Side-chain requirements of a minibinder against an actinomycete regulator

A surface that mixes small hydroxyl groups, aromatic rings and flexible positive charges poses an awkward problem: a binder must cover its nonpolar atoms while compensating the polar groups it strips of water. The site studied here, on a predicted transcriptional regulator from Actinomycetes, was such a surface, comprising a threonine-rich helix beside strands and a loop bearing arginine and tyrosine. All structures and binding outcomes described below were computed, and none was measured.

Target sequence: MPRLGPLEAAIMDVLWSSDGPLTVREVIDRMHGRRALAYTTVMTVLTNLYRKDMVEREPAGRAYRYRPSVSREEAAAASLREVLDASSDPRSVLMHFAETASDEESTILRDGLARRSQQP

Starting minibinder sequence: SDDEEELRAAIAGLKLFLNLLNKVESGEKDQEVVDFDQEYIAEDLEEQIEKFLGRDSRLARRIRRLARSDPETFFRETKELVRELIRELER

Backbone model:
Amino acid sequence: MPRLGPLEAAIMDVLWSSDGPLTVREVIDRMHGRRALAYTTVMTVLTNLYRKDMVEREPAGRAYRYRPSVSREEAAAASLREVLDASSDPRSVLMHFAETASDEESTILRDGLARRSQQP
Amino acid sequence: SDDEEELRAAIAGLKLFLNLLNKVESGEKDQEVVDFDQEYIAEDLEEQIEKFLGRDSRLARRIRRLARSDPETFFRETKELVRELIRELER
């Protein structure tokens, strides 16, 4: 999962907060607190997110409607995996992370690994 | 100022759009998936041009004509128009 730029992240947050797929215009309307964004700017960013497999789209008249293809949590986990995959020594990265984990983090990790081993 | 921030944001957005148009023309895989809703794109470009350059500017007249053109002409000529618009705004 590639890193998200600030505008990409803002747009994904709008999509994750929505109950259904949104057109470019609907995304713009929901981006409160930002300067008025041009249609072509948001359309371009959504197209790039589609190319990155961050969103899905379906026809809606003469445009597309967009929805997230992954959850917020899945996107965050994928970013972490990308860091590991890009490392020249991912075993060492994992070891250092585990060695510096807090007690709370260690408990969460143990719970997650336990759930994984309970899967068929 | 607020006006300068709006101008910088518009230029940045137009450059992103131009980059996407260049990728579509070069035939890069998946770049053809840009949904070119000609009416929405033309309306947006006209609005930006009128805001920064005026209703009677040369580029405002040009985008109004292009809005009614066939899609192939619109795509080709809009790319050149966007280049020119960026140059005008950067003066």

The 91-residue binder met the target through its first two helices. Each mutant was made from, and compared with, the best design up to that point, termed the incumbent.

D44F likely made the binder far looser than the starting design. In the binder's second helix, D44 had rested against target A38, Y39 and T40, hydrogen bonding to the backbone of Y39 and T40 and to the T40 side chain. These residues lay where a target helix began, so the carboxylate plausibly capped its exposed backbone amides. Phenylalanine could offer no such bonds, and the mutant could not be placed reliably on the target.

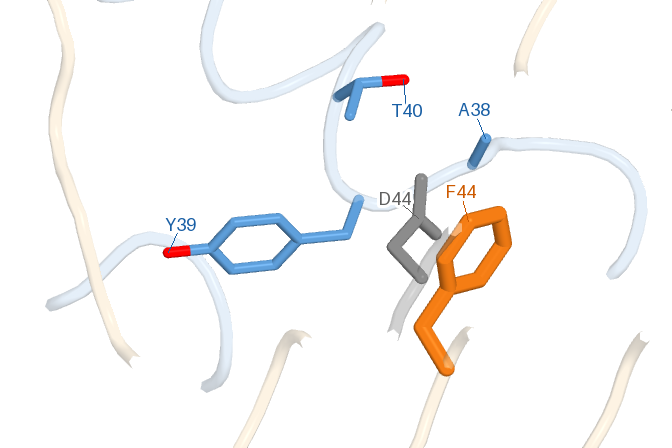
D44F beside target A38, Y39 and T40, with the old side chain in gray, the new one in orange and target residues in blue. In every panel, a dashed line is a polar contact in that particular model; the description keeps to bonds found in a majority of the models.

D37Q, also in the second helix, amounted to a predicted upgrade to binding. The aspartate had simply leaned on target R62, whereas glutamine touched both R62 and A63 and hydrogen bonded to the R62 backbone. Its longer reach and ability to donate a hydrogen bond may have suited this loop better than a negative charge did. Although binder E6 lost its packing against target R35, the mutant became the incumbent.

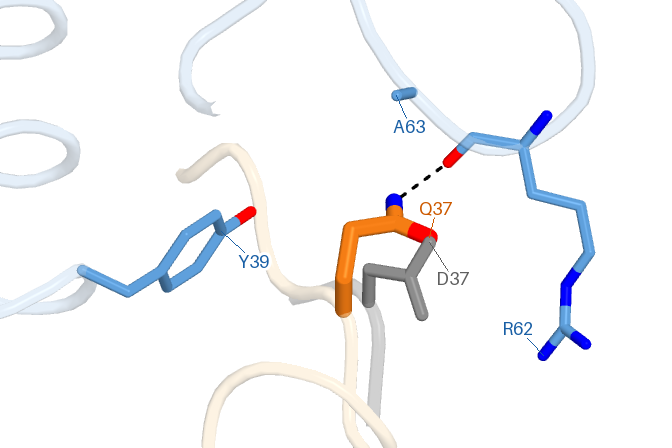
D37Q with target Y39, R62 and A63.

With F75L, computed binding held steady against the incumbent. The position lay in the binder's fourth helix, where neither phenylalanine nor leucine made lasting contact with the target. Exchanging hydrophobic residues away from the interface apparently mattered little, and F75 was retained.

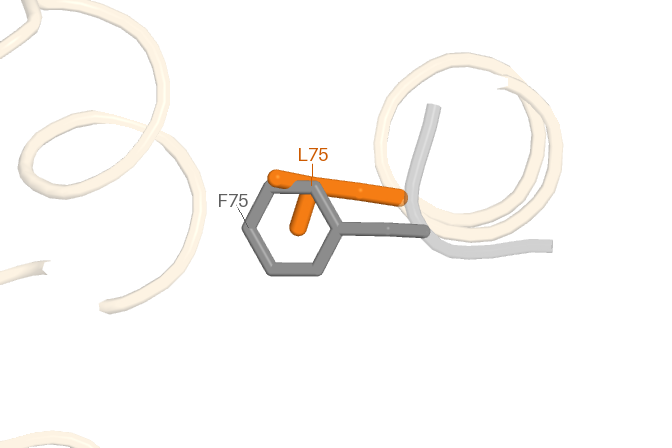
F75L, with no target residue near enough to be drawn.

For the F36I mutant, the predicted strength of binding grew. Phenylalanine at this second-helix position had made no consistent target contact, but isoleucine settled against target R62, A63 and Y64 as the binder shifted. Binder V33 moved from target Y50 and R51 to R57 and Y64, while target R57 exchanged a hydrogen bond with the backbone of binder E32 for a salt bridge with binder D30. The compact, branched side chain probably fitted the loop and adjoining strand better than the ring, though the wider rearrangement may have contributed. F36I+D37Q became the incumbent.

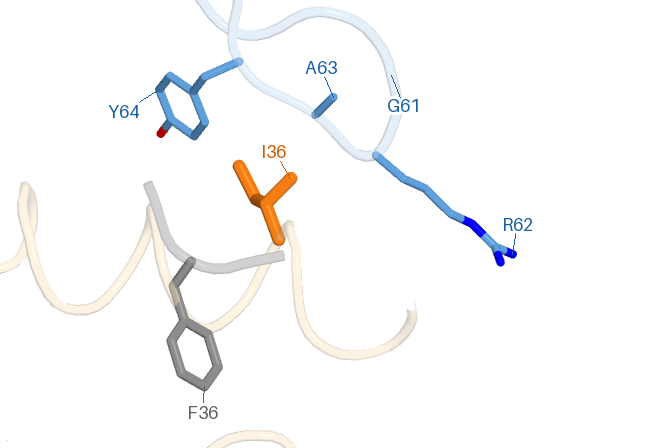
F36I with target G61, R62, A63 and Y64, the old binder superposed on the new pose.

D44P was expected to make a much looser binder than the incumbent. No dependable bound arrangement emerged once the aspartate that hydrogen bonded to target Y39 and T40 was gone. Proline may also have distorted the binder's second helix, but loss of the carboxylate, shared with D44F, was the simpler explanation.

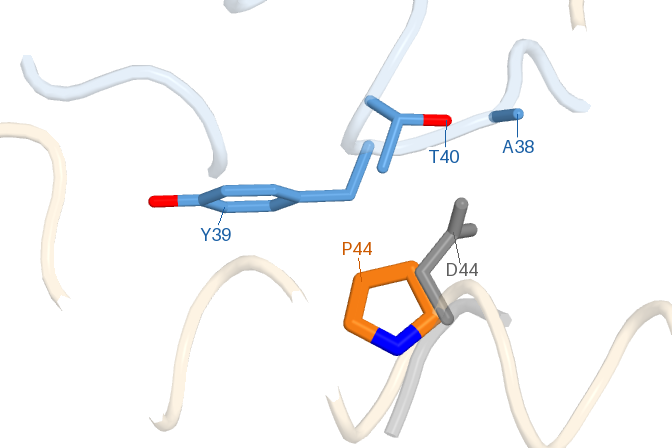
D44P superposed on the earlier design's pose, with target A38, Y39 and T40.

E6D, in the binder's first helix, was best regarded as neutral for predicted binding. Glutamate had both packed against target R35 and formed a salt bridge with it, and the shorter aspartate kept only the salt bridge. The packing therefore seemed dispensable, and the mutation was not carried forward.

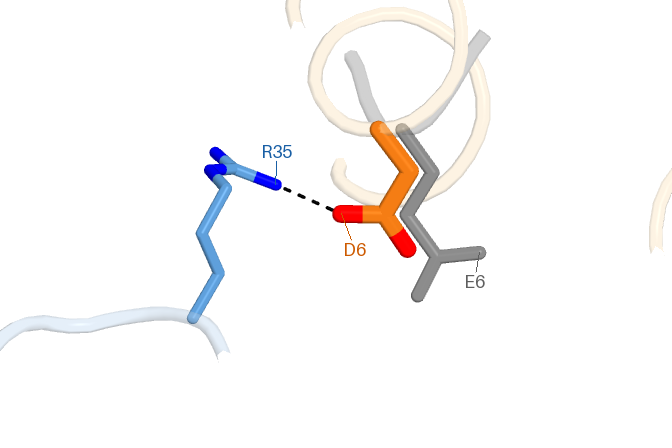
E6D with target R35.

With I41K, modelled binding deteriorated sharply. From the second helix, isoleucine had covered target T40 and M43, a natural match for a threonine methyl group and a methionine side chain. Lysine merely grazed target R25, with the binder in a different pose. The cost of burying a charge on that nonpolar patch probably disfavored the original arrangement.

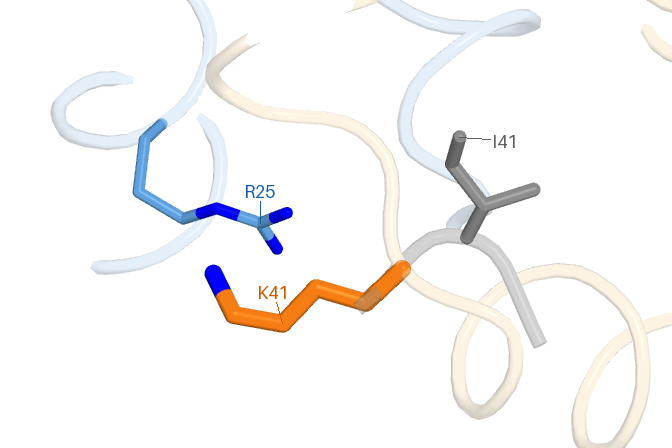
I41K with target R25, the old binder superposed on the new pose.

For the E5W mutant, the computed strength of binding persisted. The first-helix glutamate gave up its salt bridge with target R35, tryptophan lay against the same arginine, and binder Q48 gained a hydrogen bond to target T40. The new contacts may have offset the old, or this end of the helix may have contributed little either way. The incumbent was unchanged.

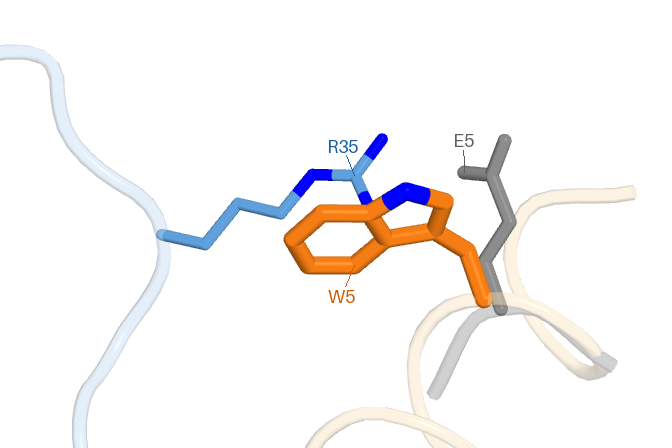
E5W with target R35.

Y40L likely left the binder neither tighter nor looser in the model. Tyrosine in the second helix had contacted target Y39 and R62, and leucine kept both while adding A63. Binder Q48 gained a hydrogen bond to target T40, but binder I36 and Q37 lost their packing against target A63 and Y39, respectively. Nonpolar bulk seemed sufficient here without an aromatic ring, and the mutation was not adopted.

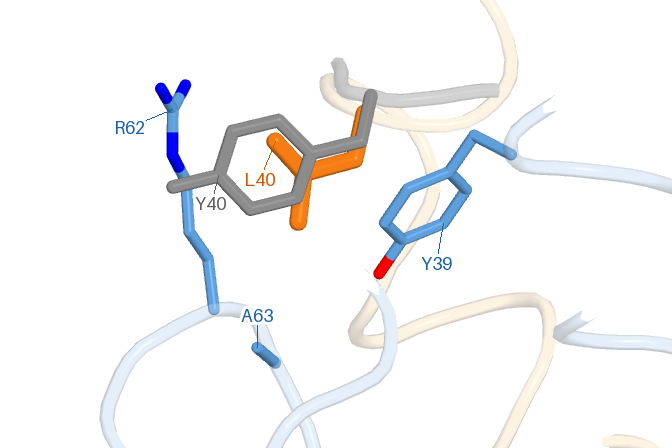
Y40L with target Y39, R62 and A63.

L20M counted as a neutral mutation for predicted binding. Leucine and methionine both reached from the binder's first helix to target T44 and T47. The flexible methionine presumably adapted to the space that leucine had filled, and L20 stayed.

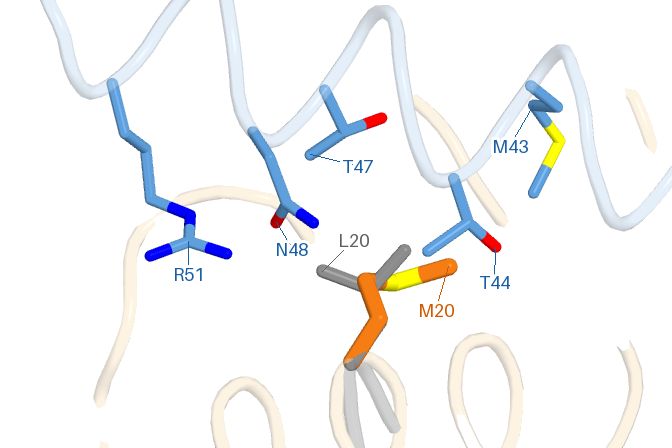
L20M with target M43, T44, T47, N48 and R51.

With L20I, predicted binding fell far below that of the incumbent. Isoleucine still touched target T44 and T47, so the contacts did not explain the result. One possibility was that branching at the beta carbon, absent from both leucine and methionine, strained the helix or its packing.

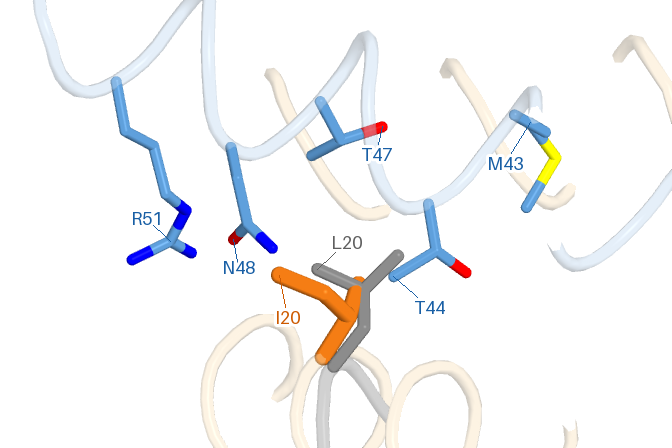
L20I with target M43, T44, T47, N48 and R51.

For the F17N mutant, the expected strength of binding shrank greatly. The first-helix phenylalanine had lain over target T40 and M43, the patch also covered by binder I41. With asparagine, no credible complex was obtained, suggesting that a small polar amide could not replace the ring's broad hydrophobic face.

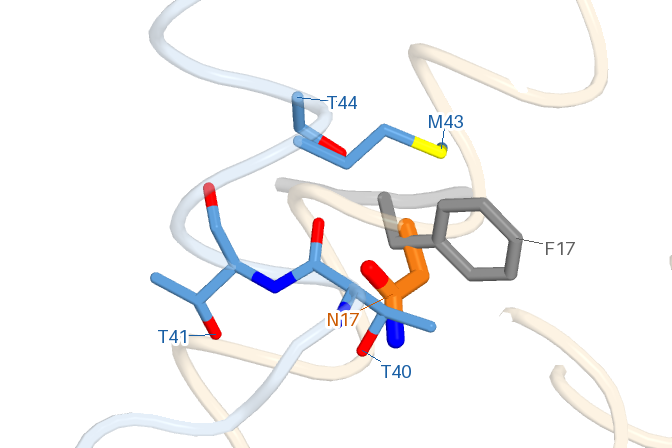
F17N superposed on the earlier design's pose, with target T40, T41, M43 and T44.

D44V was predicted to loosen binding severely. Valine was close to aspartate in size but had no side-chain acceptor for target Y39 and T40, and the binder's placement became uncertain. That an aromatic, a cyclic and a small branched residue all fared alike pointed to the lost hydrogen bonds as the common cause.

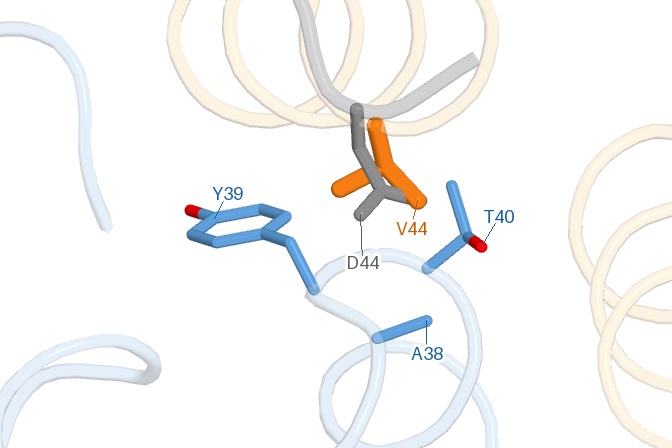
D44V superposed on the earlier design's pose, with target A38, Y39 and T40.

L45Q represented a downgrade to computed binding. Leucine in the second helix had packed against target T40; glutamine hydrogen bonded to it instead, and binder F17 lost its own contact with that threonine. The new bond apparently did not repay the loss of nonpolar cover around target T40, and leucine was kept.

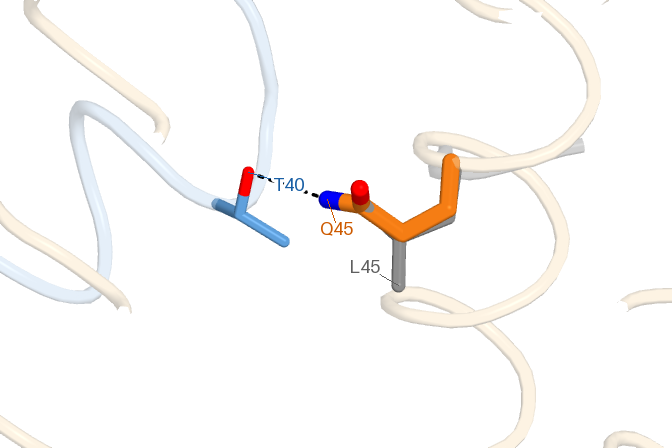
L45Q with target T40.

With L16R, modelled binding stayed level with the incumbent. Arginine preserved the first-helix leucine's contact with target T44 and extended to V45, while binder V33 slipped off target R57. Its aliphatic stem may have stood in for leucine with the charge left exposed to solvent. The mutation was not retained.

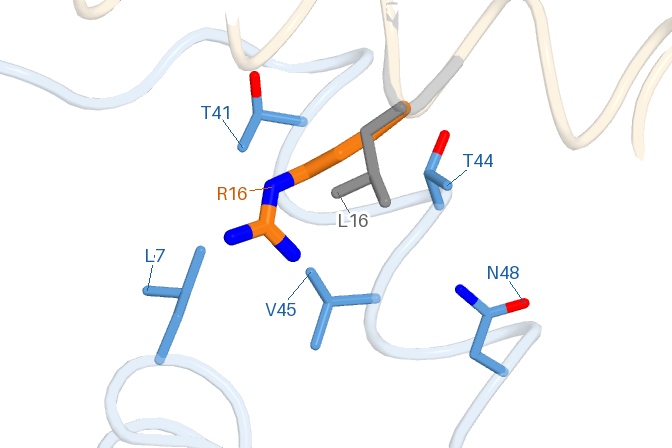
L16R with target L7, T41, T44, V45 and N48.

For the F17S mutant, predicted binding strength dropped steeply. Serine removed the ring that had covered target T40 and M43, and no trustworthy pose remained. Together with F17N, this suggested a need for hydrophobic bulk, although neither mutant tested whether it had to be aromatic.

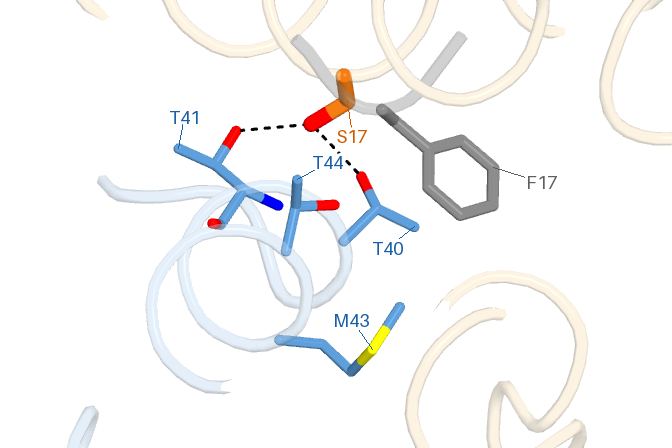
F17S superposed on the earlier design's pose, with target T40, T41, M43 and T44.

K29I was predicted to make the binder tighter than the incumbent. This loop lysine had hydrogen bonded through its backbone to target R57, whereas isoleucine lay against target T47 and R51. Binder E28 gained packing against target R51, and binder Q48 a hydrogen bond to target T40. In exchange, binder D30 lost its salt bridges with target R51 and R57, and binder V33 its contact with R57. Added nonpolar contact and the removal of a positive charge near these arginines plausibly outweighed the losses, and the mutation was kept.

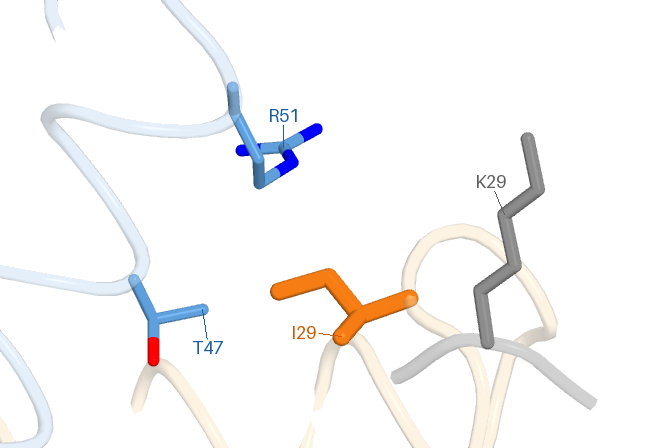
K29I with target T47 and R51, the old binder superposed on the new pose.

The best design of the series was thus K29I+F36I+D37Q, which ranked far above the start and had a confidently predicted interface.

Final minibinder sequence: SDDEEELRAAIAGLKLFLNLLNKVESGEIDQEVVDIQQEYIAEDLEEQIEKFLGRDSRLARRIRRLARSDPETFFRETKELVRELIRELER

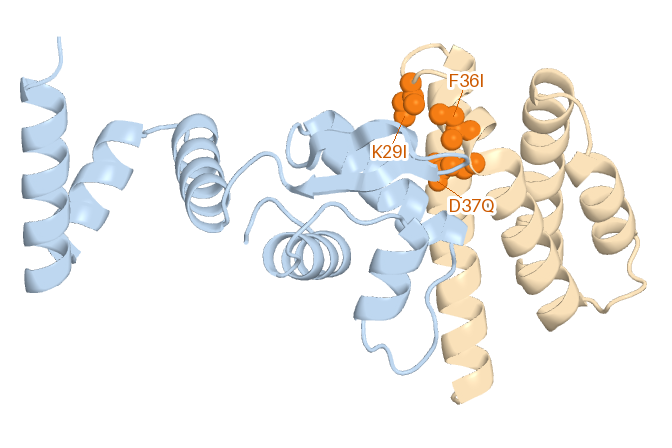
The whole final complex, with the target in pale blue, the binder in pale orange and the side chains of K29I+F36I+D37Q as orange spheres.

Overall, the predictions favored a polar anchor with hydrophobic neighbors. Binder D44 supplied the anchor, hydrogen bonding to target Y39 and T40 at the start of their helix. Binder F17 and I41 covered target T40 and M43, and leucine was preferred to glutamine at nearby binder position 45. Against target T44 and T47, binder position 20 accepted leucine or methionine. Around this center, the models favored isoleucine at binder position 29, against target T47 and R51, and at position 36, against target P59, R62, A63 and Y64. They also preferred glutamine to aspartate at binder position 37, which in the final complex hydrogen bonded to target Y39 and packed against Y39 and M43.

Binder positions 5, 6, 16, 40 and 75 tolerated the one substitution tried at each. The changes to avoid in the binder, according to the predictions, were removing the carboxylate at 44, placing polar or charged side chains at 17, 41 or 45, and treating isoleucine as interchangeable with leucine at 20.